Designing a minibinder against a Paenibacillus LytTR domain protein

Let's begin with a leucine. It sits in a loop of our target, a LytTR family transcriptional regulator DNA-binding domain-containing protein from Paenibacillus, and side chains from two helices of our starting 71-residue minibinder meet around it. Every structure and binding outcome here is computed, and none comes from an experiment.

Here is the target: MDIIGIKLDNRPGLLTDIAEISEFSLYEVNWIDPFRRTAHSAKVPAYHTKDHSFVTLDRLIDLERAYSKFGFKRYDQSTLINEQRVQDKVAAKNGTRIYFVDGSYVIVRSKLNM

And here is the starting binder: SKKKIEELKDKLKEILEDFLENDAGYDELEDEKAEKKGKLSPSALALRKERKQAFKEYNELVEELRKAMKQ

That leucine is target L57, and its binder neighbors are L16 and F19 from helix 1 and F55 and Y58 from helix 3. Between those helices, a binder loop and helix 2 run past target H40, K43, R59 and Q77. Each design is made from the best one so far, which I'll call the parent sequence, and is compared with it.

Design 1. We swap L29Q in binder helix 2, where the leucine rests against target S78. The variant is predicted to engage the target about as strongly as the parent sequence does. The glutamine hydrogen-bonds to target K43 and the backbone of Q77, so a polar side chain fits here. Its bonds may simply replace those it would make with water. We keep the leucine.

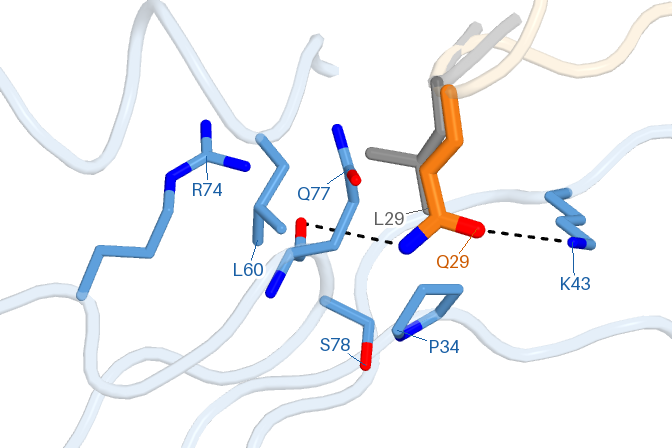
L29Q is shown near target K43, Q77 and S78, with the old side chain gray, the new one orange and target residues blue. In every panel, a dashed line is a polar contact in that particular model; only those that persist from model to model count as bonds in the text.

Design 2. Next is F19D, in helix 1, where the phenylalanine lies against target A42, V44 and L57. With this swap, predicted binding weakens. The binder can no longer be placed reliably, so we have no new contacts to read. The likely trouble is that a carboxylate must shed water to enter a nonpolar patch that offers it no partner. F19 stays.

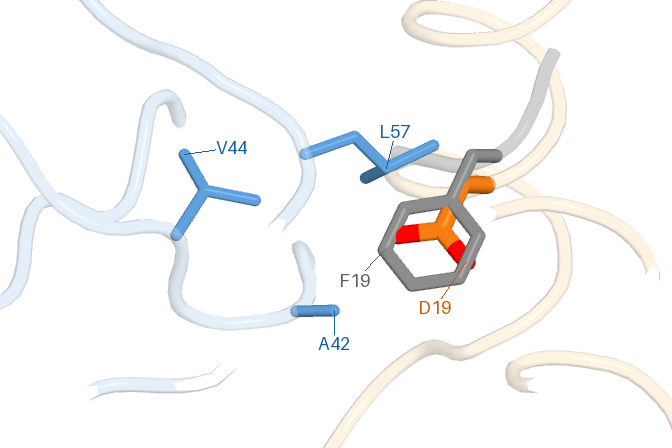
F19D is shown with target A42, V44 and L57.

Design 3. Now we try F19V, replacing that same ring over target A42, V44 and L57. Computed affinity holds. The valine reaches only L57, yet that seems sufficient. Set beside the aspartate, it suggests that being nonpolar matters more here than being large. The parent sequence is unchanged.

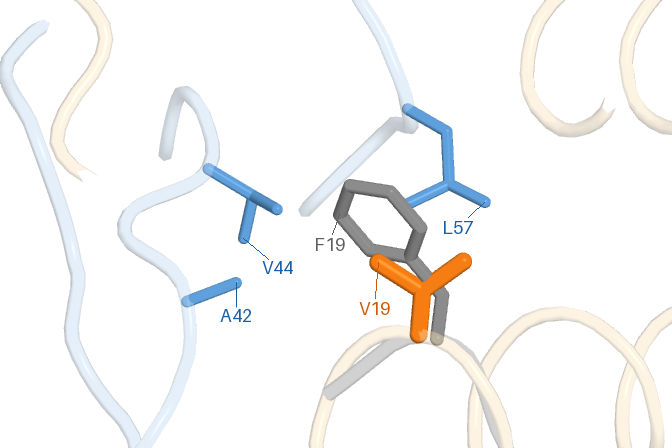
F19V is shown with target A42, V44 and L57.

Design 4. The swap is E28M, in helix 2, where the glutamate leans on target R59 and hydrogen-bonds to the backbone of L60. In this model, it appears to leave the binder no better or worse at binding. The methionine settles among target P34, V44, P45 and L60, and its backbone bonds to that of K43. Binder E35 pairs with target R59, while binder G25 loses its bond to target H40. It looks like an even trade, and we keep E28.

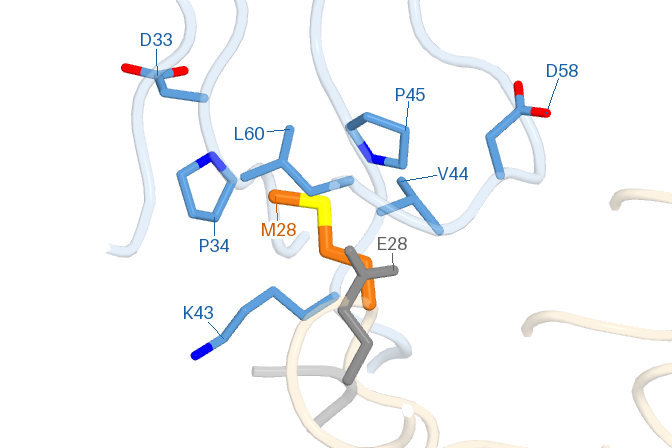
E28M is shown with target P34, K43, V44, P45 and L60.

Design 5. Here we combine A24M, E28V and L29R. The loop alanine touches target H40, the glutamate meets target R59 and L60, and the leucine meets target S78. Basically, the set leaves predicted binding where it was. The methionine stays against H40, and the valine adds target P34 and P45. The arginine hydrogen-bonds to S78 but brings its positive charge close to target K43. Gains and costs may cancel, though we cannot separate them, and none of these swaps is kept.

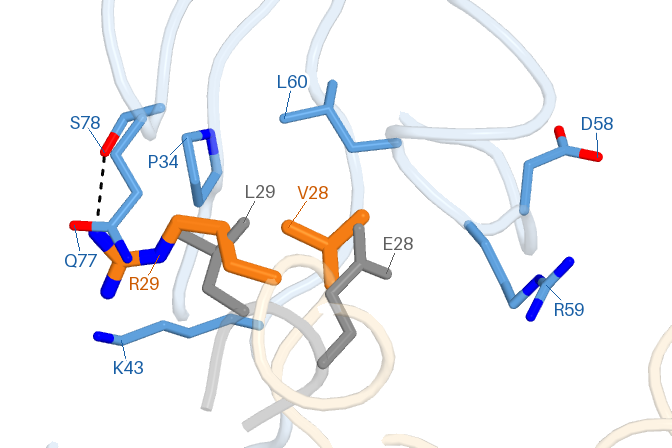
E28V and L29R are shown with target P34, K43, R59, L60, Q77 and S78.

Design 6. We turn to K9Y, in helix 1, where the lysine lies along target I21. This binder is predicted to hold the target more loosely. The tyrosine still meets I21, and new hydrogen bonds even appear elsewhere, including from binder Y26 to target R36 and K43. The contacts don't explain the drop. K9 stays.

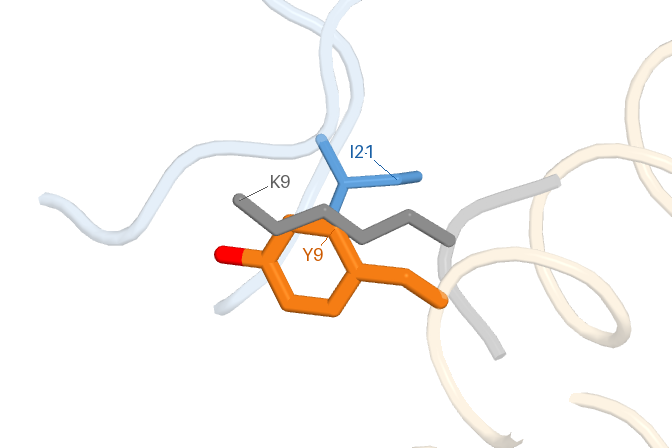
K9Y is shown beside target I21.

Design 7. The swap E21H replaces a helix 1 glutamate that forms a salt bridge with target R37. The variant is expected to engage the target about as well as the parent sequence. The histidine only grazes target R37 and S41. Meanwhile, the backbone of binder L20 bonds to S41, and binder L12 leaves target I21. The salt bridge seems dispensable, perhaps because water competes for both charges. We retain E21.

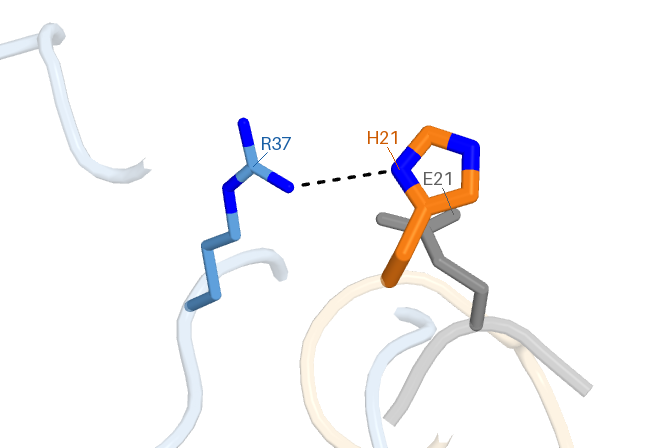
E21H is shown beside target R37.

Design 8. Now we make D23L, Y26R and Y58L together. In the binder loop, the aspartate brushes target A42 and the tyrosine brushes target R36, A42 and K43, while in helix 3 Y58 rests on target L57. With these swaps, predicted binding weakens sharply, and no dependable arrangement of the complex emerges. An arginine near R36 and K43 could be repelled, and a leucine may cover L57 less well than a ring. We can't single out a cause, and we discard the set.

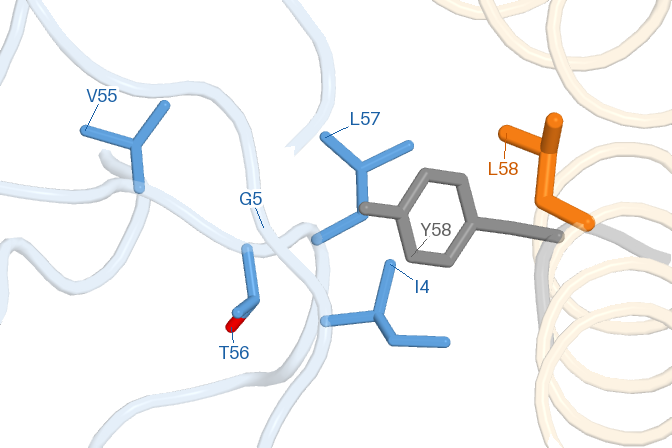
Y58L is shown with target I4, G5, V55, T56 and L57.

Design 9. Next is D27W, at a loop aspartate that forms a salt bridge with target K43. As a result, computed affinity decreases. The tryptophan finds no lasting partner. Binder L12 and L20 change contacts just as they do in design 7, where binding is predicted to hold, so the lost charge pair is the likelier explanation. D27 stays.

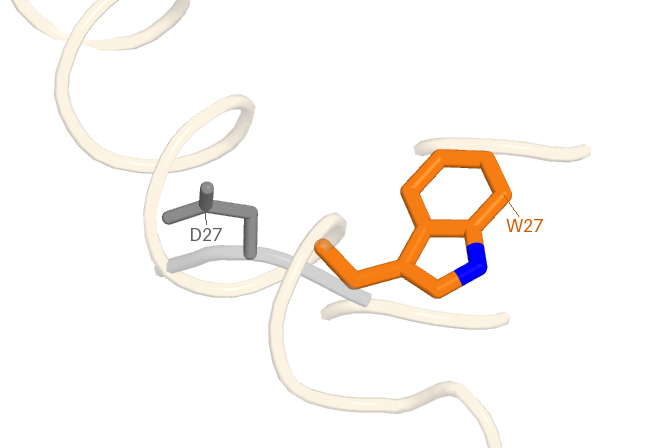
D27W is shown with the old binder laid onto the new pose, and no target residue is near enough to draw.

Design 10. We swap K52F in helix 3, where the lysine has no consistent contact with the target. In this model, the binder appears better at binding. The phenylalanine lies against target R59. An aromatic face suits arginine's flat, charged head, and the swap also removes a positive charge from its neighborhood. Either could help, and K52F enters the parent sequence.

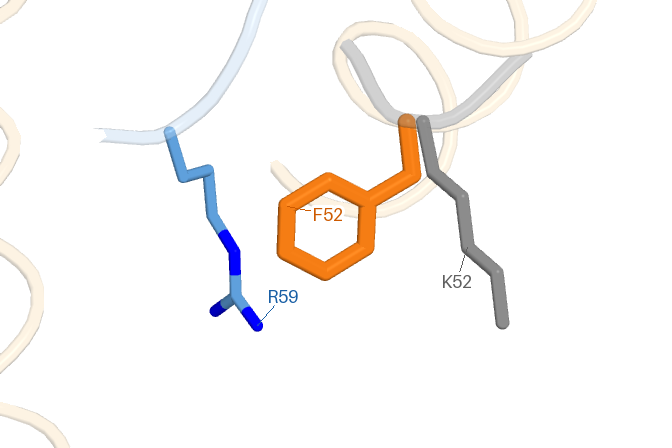
K52F is shown beside target R59.

Design 11. This one combines E21Y, A54M and F55W. The glutamate pairs with target R37, the helix 3 alanine skims target L57, and the phenylalanine spans target L57, D58 and R59. Basically, the combination pushes predicted binding downward. The tyrosine rests on R37, and the methionine hardly reaches L57. The tryptophan keeps L57 and hydrogen-bonds to D58, but gives up R59. The larger ring may fit less well, though any of these swaps could be responsible. We keep none.

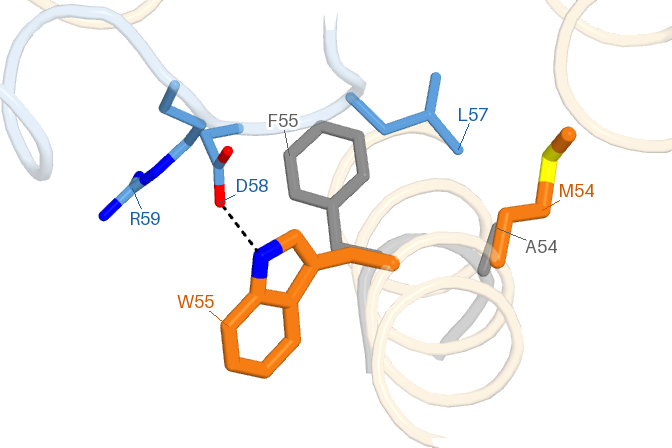
F55W and A54M are shown with target L57, D58 and R59.

Design 12. Now come K13G, D27G and F55A. The helix 1 lysine lightly contacts target I6, A19 and I21, the aspartate pairs with target K43, and the phenylalanine covers target L57, D58 and R59. This binder is predicted to bind far more loosely, and it has no trustworthy placement on the target. We have removed a charge pair and a ring, and put glycine in a helix, which tends to loosen it. All may contribute, and the parent sequence stands.

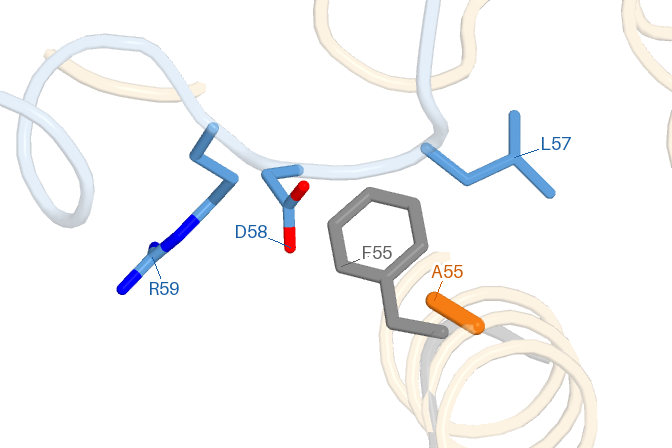
F55A is shown with target L57, D58 and R59.

Design 13. The swap is Y58W, in helix 3, where the tyrosine rests on target L57. The variant is predicted to engage the target more strongly than the parent sequence. The tryptophan keeps L57 and extends to target I6 and T56. Its broader ring probably buries more nonpolar surface, enough to outweigh a lost hydrogen bond from binder N59 to the backbone of target L57. We carry Y58W forward.

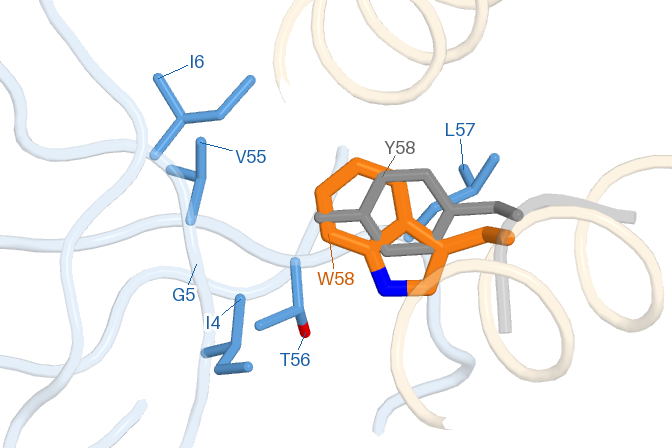
Y58W is shown with target I4, I6, T56 and L57.

Design 14. We reverse a charge with E32K, at a helix 2 glutamate that has no regular target partner in the current parent sequence. With this swap, modelled binding holds steady. The lysine just brushes target I61, and elsewhere binder E17 and E21 form salt bridges with target R37. Position 32 seems too loosely engaged for its charge to matter much. E32 stays.

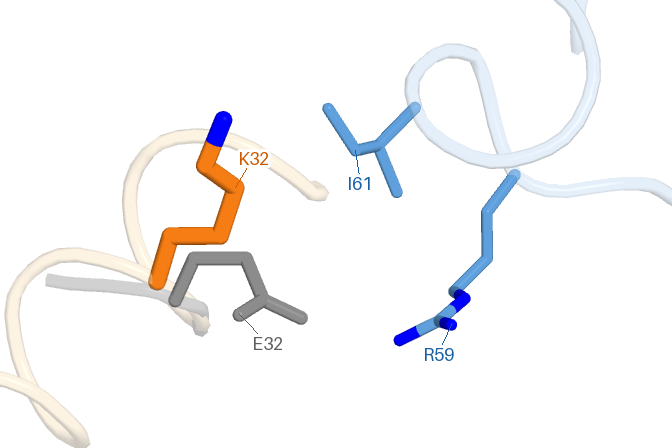
E32K is shown with target R59 and I61.

Design 15. Here we combine D23N, A24P and L29Y. The aspartate grazes target A42, the alanine grazes target H40, S41 and A42, and the leucine now rests on target Q77. As a result, predicted affinity increases greatly. The asparagine and proline touch the target only lightly, while the tyrosine both lies against Q77 and hydrogen-bonds to it. That pairing may help, as may a loop stiffened by proline, but no swap is tested alone. All three join the parent sequence.

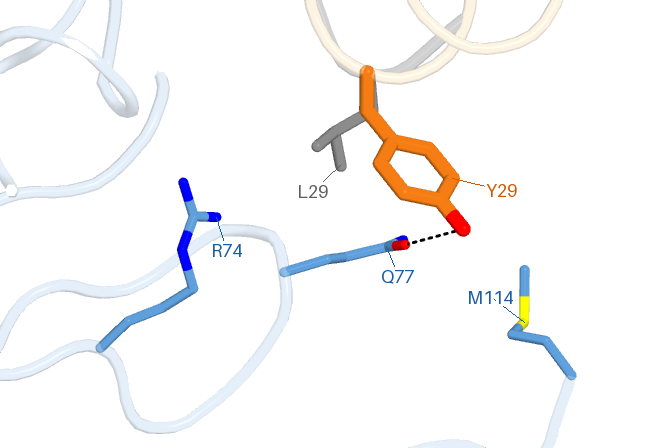
L29Y is shown with target R74, Q77 and M114.

Design 16. Next is L65F, in helix 3, where the leucine sits against target I4. In this model, the binder appears neither better nor worse at binding. The phenylalanine keeps I4 and also reaches target I21. There is room for a ring, but leucine apparently does this nonpolar job just as well, so we keep it.

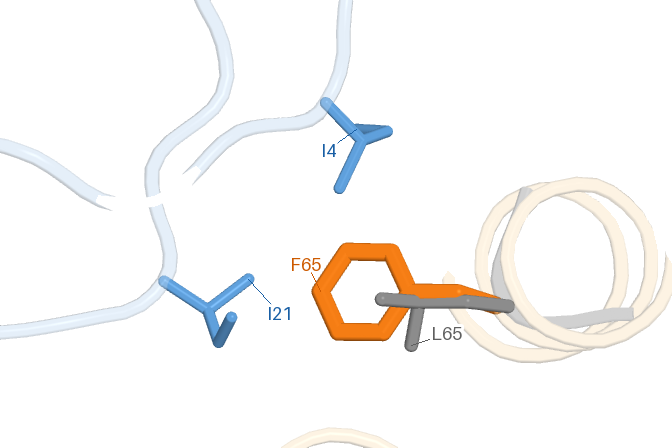
L65F is shown with target I4 and I21.

Design 17. We swap G25W, at a loop glycine whose backbone hydrogen-bonds to the backbone of target H40. Basically, predicted binding goes neither up nor down. The tryptophan preserves that bond and lies against target R36 and H40, but binder Y26 loses its backbone bond to target K43. The added surface may be offset by a rearranged loop. G25 stays.

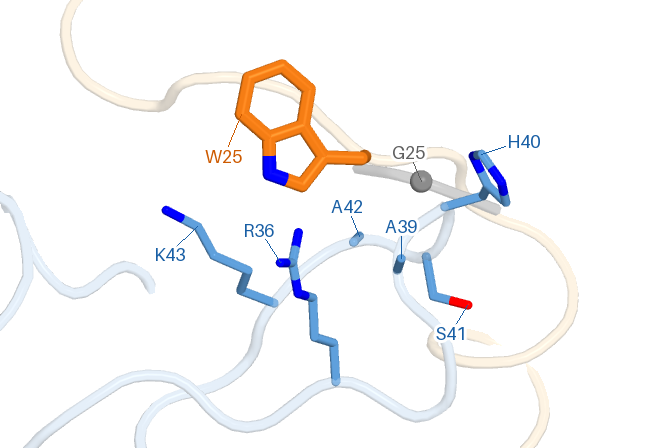
G25W is shown with target R36, H40, A42 and K43.

The best overall is design 15, carrying D23N, A24P, L29Y, K52F and Y58W. It is predicted to bind far better than the starting binder, and its interface is modelled with confidence.

Here is its sequence: SKKKIEELKDKLKEILEDFLENNPGYDEYEDEKAEKKGKLSPSALALRKERFQAFKEWNELVEELRKAMKQ

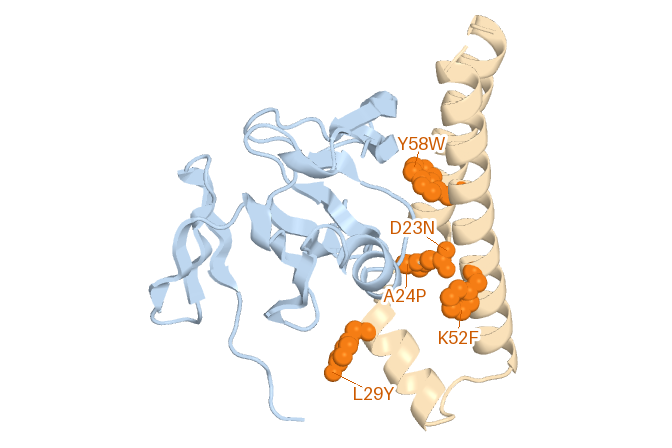
The final complex is shown with the target pale blue, the binder pale orange and the side chains that differ from the start as orange spheres.

So what does this target want? The predictions favor nonpolar cover around target L57, supplied by binder L16, F19, F55 and W58. Position 19 accepts phenylalanine or valine, and position 58 prefers tryptophan to tyrosine. They also favor an aromatic ring at binder 52 against target R59, and leucine or phenylalanine at binder 65 over target I4.

Along the binder loop, the predictions favor an aspartate at 27 facing target K43, with the backbone of binder G25 and Y26 bonded to that of target H40 and K43. N23, P24 and Y29 are favored as a set, with the tyrosine against target Q77.

They argue against aspartate at binder 19, tyrosine at 9 and tryptophan at 27. They also suggest caution about replacing F55 or shrinking the ring at 58, though that evidence comes only from combined swaps. And they give little reason to chase contacts for their own sake, since the new ones made at binder 25, 28 and 65 leave predicted binding about where it was.